# Side-chain requirements for a minibinder against a VOC domain protein

The target was a VOC domain-containing protein from Sanguibacter, possibly a single domain of a longer chain. Its binding site combined hydrophobic side chains from several strands and a helix with a border of largely polar loops.

Target sequence: MIFVNLPIADVAASRSFWSTLGYSFNEQFSDENALCLVFSDSIFAMLLQRDFFQSFTDKPVVDARTSAQVLNGLAMTSRAEVDALVDAAVAAGATEPRPAQDQGFMYERGFSDLDGHDWEIMWMDPSAVEPT

Starting minibinder, 93 residues: SRQAVLNNMYLAVYLMKMLIRVAIKRSKDPEVIKNLKEILSLLKEAERQIGNDEKAEELAQKVKKTMNKVKGKIDGAPRFLRYLDAFRDLIKQ

Modelled complex:
Amino acid sequence: MIFVNLPIADVAASRSFWSTLGYSFNEQFSDENALCLVFSDSIFAMLLQRDFFQSFTDKPVVDARTSAQVLNGLAMTSRAEVDALVDAAVAAGATEPRPAQDQGFMYERGFSDLDGHDWEIMWMDPSAVEPT
Amino acid sequence: SRQAVLNNMYLAVYLMKMLIRVAIKRSKDPEVIKNLKEILSLLKEAERQIGNDEKAEELAQKVKKTMNKVKGKIDGAPRFLRYLDAFRDLIKQ
């Protein structure tokens, strides 16, 4: 399992954005400064208001709108799910900085969220990744 | 599912440990620091005991008792206690 901590400016804005994309939250671990975004039973993002995030580290917190450190990947089950997710993200205020990549066996689109965090949304043909 | 419950218990312990480390860093009172270090030790053991509901509950009760000794002397005690309640509620599932 993994918990990814990401700094955000506005918990309510992030809640609206990710809810519009069809994601759920664990409300027991969410409040005015923290949003527990659920991707699966084993994959979570703790979206922490910037000052709250800063309280856990002595390092300067990076501004993801102007500096890249992490590219986050999400796997979808179809090309249509990739398109649906990215189109919803852009409609909700994200940006799509690069053209779609289609290699036949793989389809990918990306978006930069409200805080500048980069998300790469991909589908891979299951027949291309089957074990030998 | 049972695995989802266990994963949320790990998340609760992780969040509680993060809050305790910040509280230790900010405290200037040696007795408060001693109690916070005891809480951190109990949380590490509670993490190892996830899946053993009786032992995990016993450790959670000890964490609550020790936190009650210092909650008026640190910031973030209400959030910590809410995460502890969530951990205990997950044991009951």

All structures and binding effects described here were computed, and none was tested experimentally.

In the starting model, binder helix 1 laid L11, A12 and L15 against a patch formed by target F3, F29 and M46. Its early turns met target M1, N26, D41 and S42, while binder M18, L19 and V22 covered target F56. Binder helix 4 also touched F29, and its R79 and R82 formed salt bridges with target D31. Each mutant carried binder replacements chosen by a script and was compared with its parent, the best design up to that point.

## The central patch and its rim

Predicted binding after V5R/L81K/D89E was on par with that of the parent. Binder positions 5 and 81 had no steady target contact before or after. D89 had only grazed target Q28, and the longer glutamate formed a hydrogen bond to it, but the mutant showed no net benefit and the starting design remained the parent.

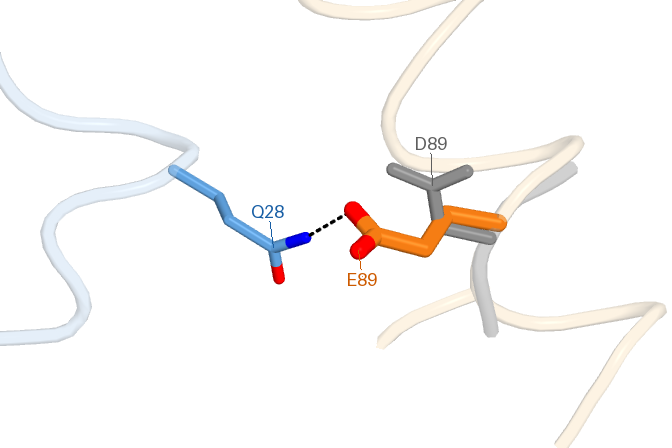
Binder D89E beside target Q28, with the old side chain in gray, the new one in orange and target residues in blue. In every panel, a dashed line is a polar contact in that particular model; a bond that most other predictions lack is treated as absent in the text.

L11M/A12L/D89S amounted to a large downgrade in modelled binding. Binder L11 had rested on target F3, F29 and M46, A12 on F29, and D89 lightly on Q28. The mutant could not be placed reliably on the target. Reshaping two neighbouring central side chains may have spoiled the fit, although no single replacement could be blamed.

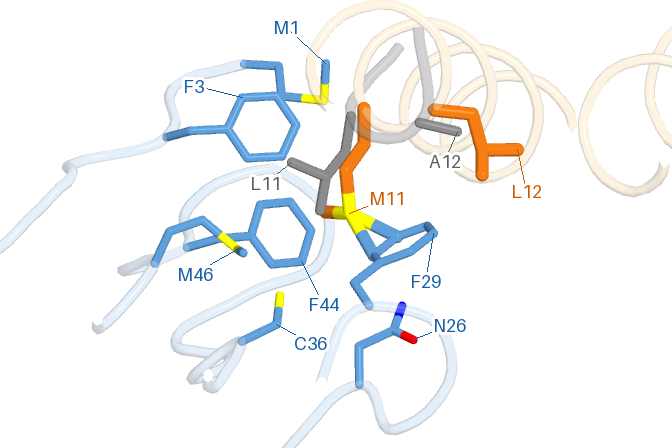
Binder L11M/A12L with target M1, F3, N26, F29, C36, F44 and M46.

Given Y10K/M18F/R26L, the mutant was expected to fall far short of the parent. Binder K10 still met target M1 and F18 still met target F56, while position 26 lost its faint contact with target S55. Hydrogen bonds from binder N7 to target S42 and binder Y14 to target N5 also disappeared, suggesting a disturbance beyond the replaced residues.

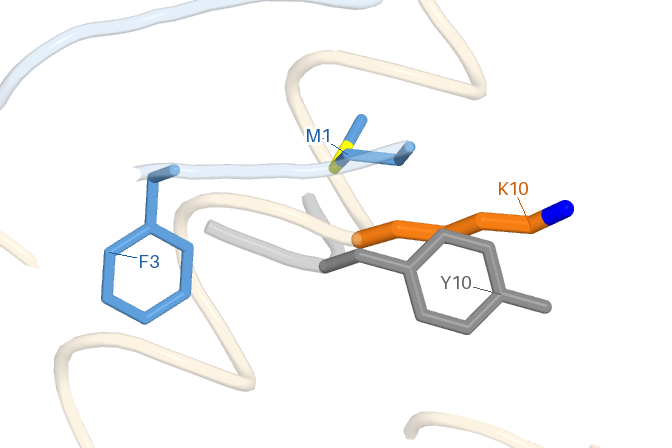
Binder Y10K near target M1 and F3.

For L15F, the computed verdict was detrimental. The binder's leucine had bridged target F29 and M46, whereas phenylalanine reached only M46. Binder A86 also lost target F29, and binder N7 lost its bond to target S42. The rigid ring was presumably the less suitable shape, despite being hydrophobic.

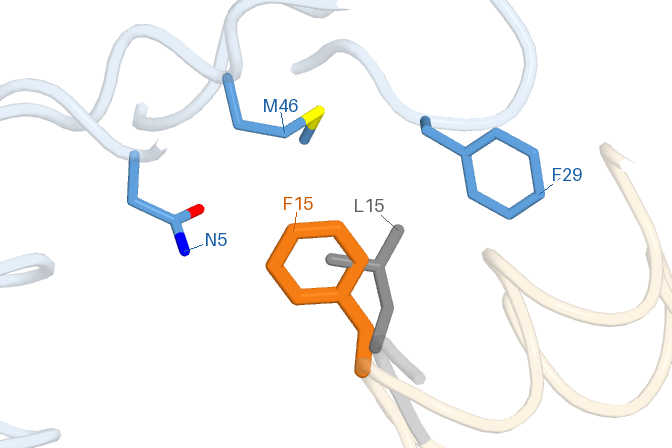
Binder L15F among target N5, F29 and M46.

Binding after N7F/A12M/R79P was predicted to be far worse than the parent's, and no dependable arrangement of the complex emerged. Binder N7 had hydrogen-bonded to target S42 and the D41 backbone, A12 had touched target F29, and R79 had engaged target D31 and F52. The new side chains could not supply those polar interactions, and proline may also have strained helix 4.

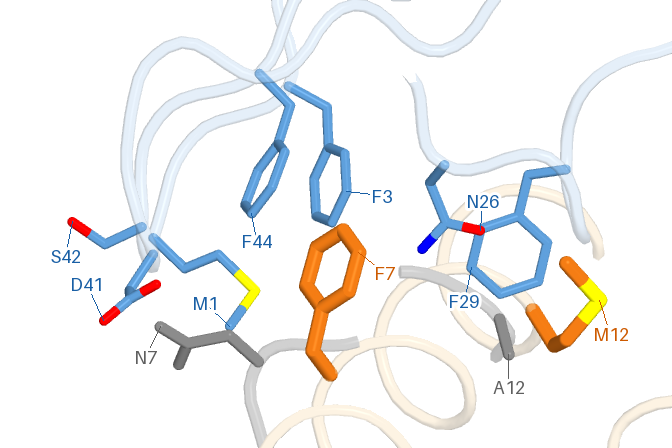
Binder N7F/A12M with target residues including M1, F29, D41 and S42.

## The target helix at S55 and F56

V22R represented a large upgrade in predicted binding and became the new parent. Valine had touched only target F56. Arginine kept that contact, lay against target S55 and hydrogen-bonded to it, probably because its long stem could cover nonpolar surface while its tip reached a polar partner. Binder N8 also gained target F44. The improvement came despite the loss of binder N7's bond to target S42 and binder L19's contact with target F52.

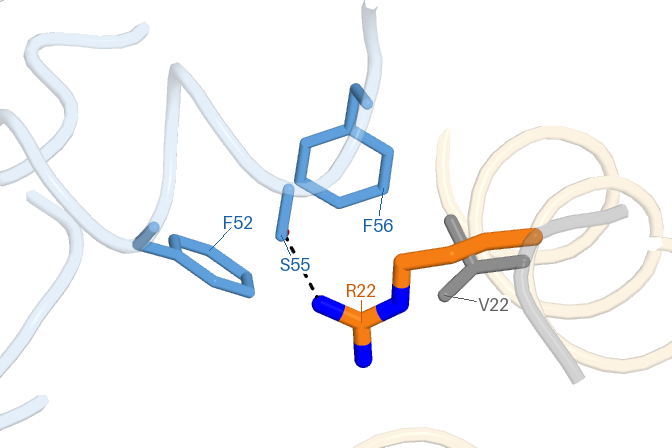
Binder V22R beside target F52, S55 and F56.

With M18G, the mutant was expected to bind far less well than the new parent. Binder methionine's packing against target F56 gave way to a backbone hydrogen bond with target S55, and the binder shifted. It gained contacts with target F29, F52 and F56, but its A4 and N7 lost hold of target D41. A side chain at position 18 appeared to help seat the helix, which glycine may also have loosened.

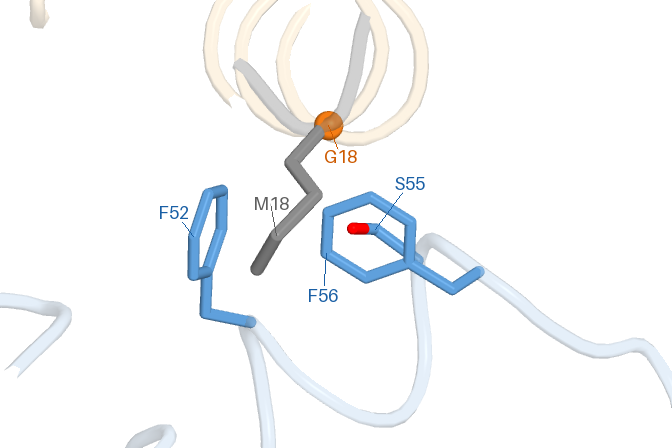
Binder M18G with target F52, S55 and F56, the old binder superimposed on the new pose.

## The surface around target F29 and M46

The modelled effect of N8Q/L15A/R82A was strongly detrimental. Binder Q8 preserved the hydrogen bond to target N26 but lost target F44. A15 no longer reached target F29 or M46, and A82 gave up the salt bridge with target D31. Each replacement removed a contact, so their shares of the penalty remained unresolved.

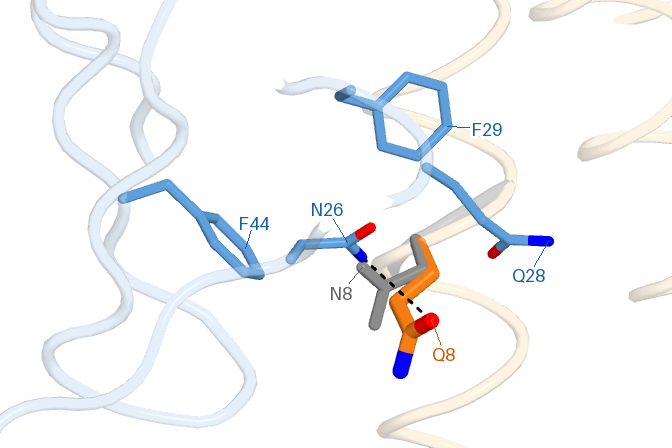
Binder N8Q among target N26, Q28, F29 and F44.

After A12M/L15M/R79L, predicted binding was far weaker than the parent's. Binder A12 and L15 had shared target F29, and R79 had paired with target D31. The mutant's position on the target was too uncertain to assign contacts, but crowding near F29 and loss of the charge pair were both plausible causes.

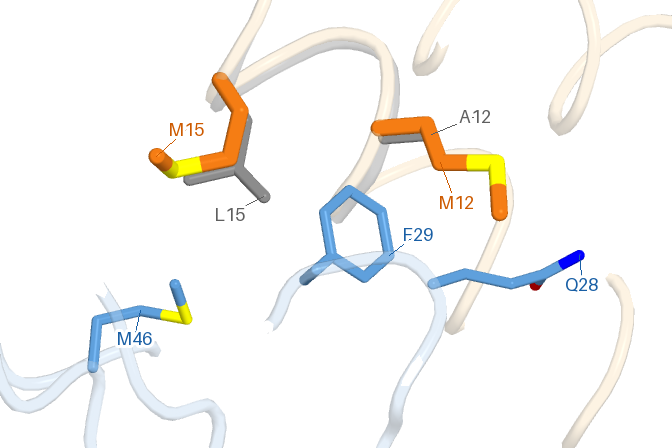
Binder A12M/L15M with target Q28, F29 and M46.

L15V was a large downgrade in computed binding. The shorter valine retained target F29 but not M46, and binder N8 lost target F44. Phenylalanine had kept the opposite half of the F29 and M46 pair, so leucine's advantage seemed to lie in having the length and shape to fit both.

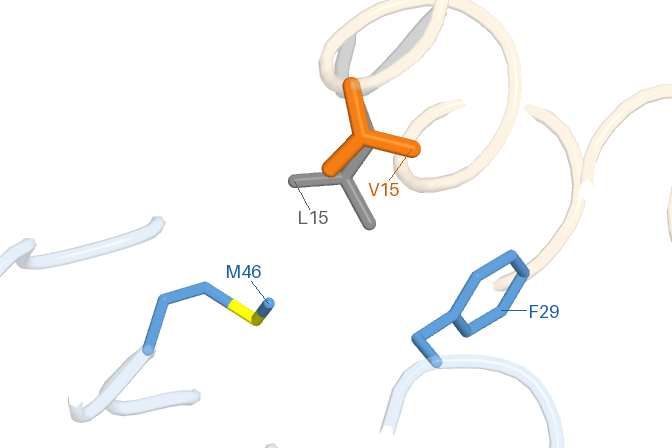
Binder L15V beside target F29 and M46.

## Polar partners at target N5 and Q28

Given M18K/I74M/G76D, the mutant was expected to surpass the parent, and all three replacements were carried forward alongside V22R. Binder K18 maintained the packing against target F56 and added a hydrogen bond to target N5. In the binder loop, position 74 still had no steady target contact, and D76 only brushed target F52. Lysine, another long side chain with a polar tip, offered a plausible explanation, but its contribution was not isolated.

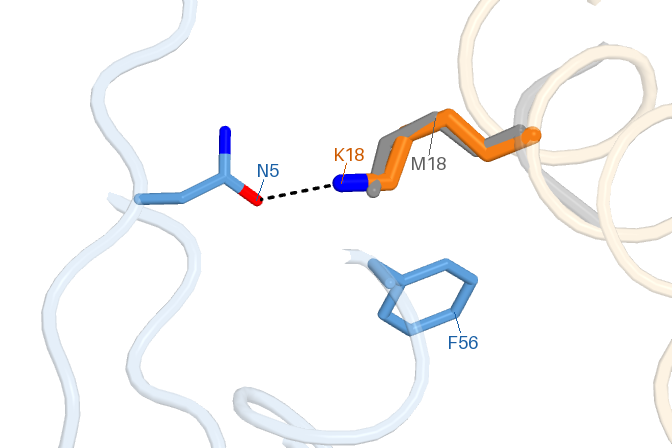
Binder M18K with target N5 and F56.

For R26M/A86M/L90R, the prediction was strongly unfavourable. Binder M86 touched target Q28 and F29 as alanine had, and R90 exchanged a marginal contact with F29 for a hydrogen bond to Q28. However, binder position 26 no longer grazed target S55, N8 lost target F44, and K18 lost its bond to target N5. As with D89E, a new bond to Q28 came without an overall gain.

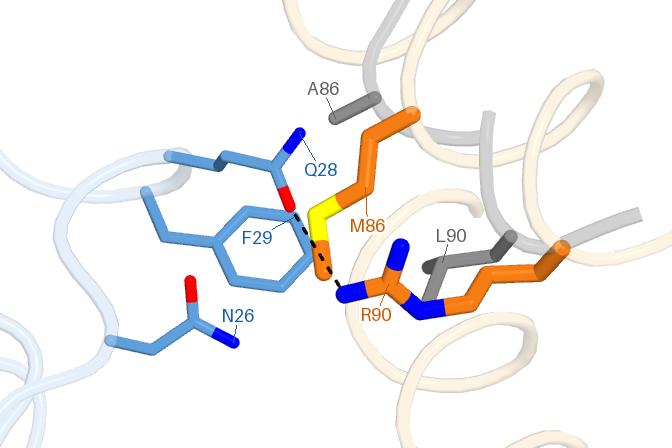
Binder A86M/L90R near target N26, Q28 and F29.

Modelled binding after K18I/L19F/R26H was far poorer than the parent's. Binder I18 still touched target F56 but could not hydrogen-bond to target N5, and F19 barely reached the F56 ring that leucine had covered. H26 remained marginal at target S55, while binder N8 lost target F44. The result was consistent with a useful polar tip at position 18, without proving it.

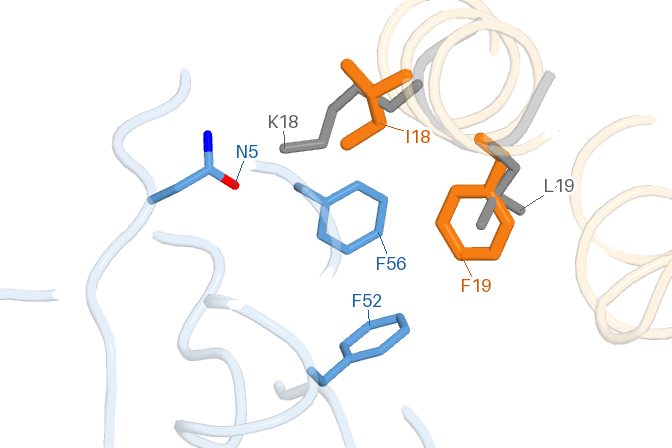
Binder K18I/L19F with target N5, F52 and F56.

## The aromatic centre and the ends of the site

L11R/L19F/R82T constituted a large predicted downgrade, with no reliable placement of the binder. Its L11 had nestled among target F3, F29 and F44, L19 had covered target F56, and R82 had paired with target D31. Burying arginine among phenylalanines would probably be costly, although the other replacements may have contributed.

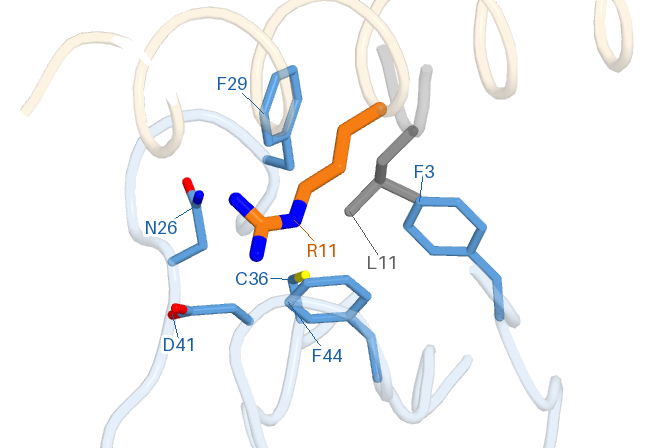
Binder L11R among target F3, N26, F29, C36, D41 and F44.

With A12F alone, the mutant was expected to fall far below the parent in binding. The ring touched target Q28 as well as F29, but binder A86 lost F29, N8 lost target F44, and K18 lost its bond to target N5. Bulk at position 12 apparently prevented close seating, an inference that also fitted the mutants with leucine or methionine there.

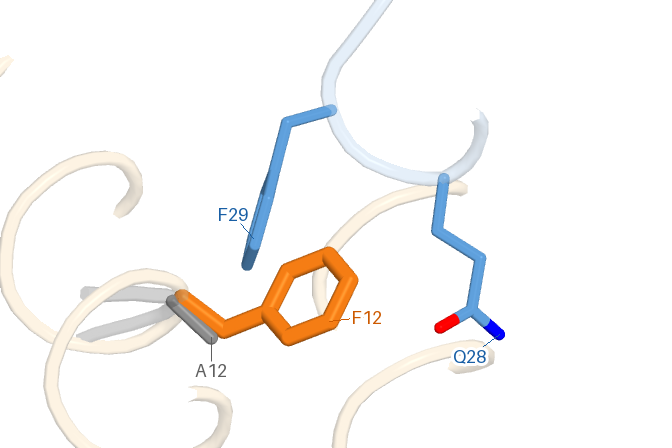
Binder A12F beside target Q28 and F29.

The computed verdict on R22W was detrimental. Tryptophan spread over target F56, T57 and D58 and hydrogen-bonded to the F56 backbone, while binder R26 bonded to the backbone of target S55. Arginine's own contacts with S55 were lost and may have been worth more, but the contacts alone did not explain the decline.

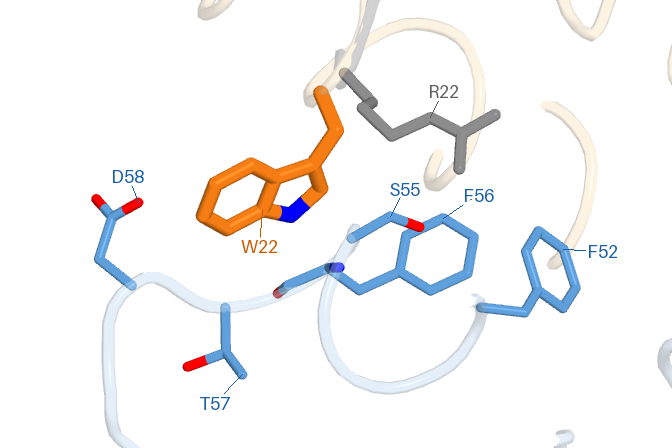
Binder R22W with target F52, S55, F56, T57 and D58.

Binding after N7F was predicted to be worse than that of the parent. Phenylalanine still touched target M1 and D41 and exchanged target F44 for S42, but it lacked asparagine's hydrogen bond to the D41 backbone. This edge of the site seemed to suit a small amide better than an aromatic ring.

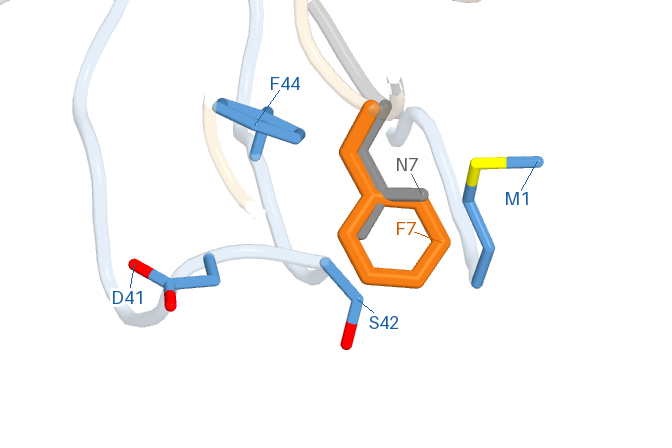
Binder N7F among target M1, D41, S42 and F44.

## The interface as a whole

The best design carried M18K/V22R/I74M/G76D. It was predicted to bind far better than the starting design, and its interface was modelled with confidence.

Final sequence: SRQAVLNNMYLAVYLMKKLIRRAIKRSKDPEVIKNLKEILSLLKEAERQIGNDEKAEELAQKVKKTMNKVKGKMDDAPRFLRYLDAFRDLIKQ

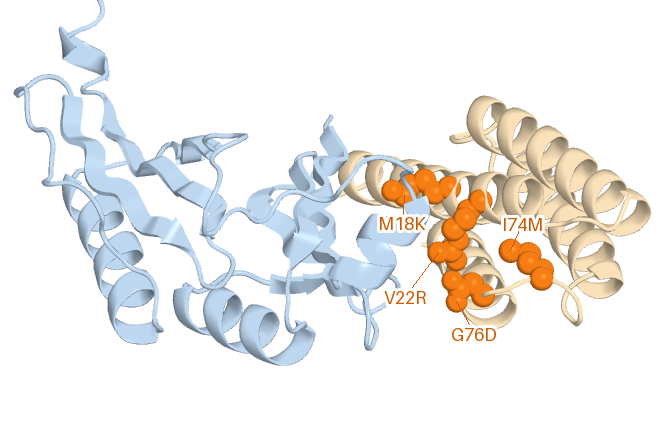
The final complex, with the target in pale blue, the binder in pale orange and side chains that differ from the start as orange spheres.

The predictions favoured a closely fitted hydrophobic centre on binder helix 1: leucine at position 11 against target F3, F29 and F44, a small alanine at 12, and leucine at 15 spanning target F29 and M46. Beside target F56, they favoured long side chains ending in hydrogen-bond donors, most clearly binder R22 reaching target S55 and, less certainly, binder K18 reaching target N5. At the rim, binder N7 was preferred to phenylalanine. Binder N8 and Y14 supplied further hydrogen bonds, and R79 and R82 paired with target D31, although their individual worth was not established.

The models argued against bulk at binder position 12, valine or phenylalanine at 15, glycine at 18, and aromatic rings in place of N7 or R22. A charge at position 11 was also suspect. Added contacts generally did not help when they came at the expense of these existing interactions.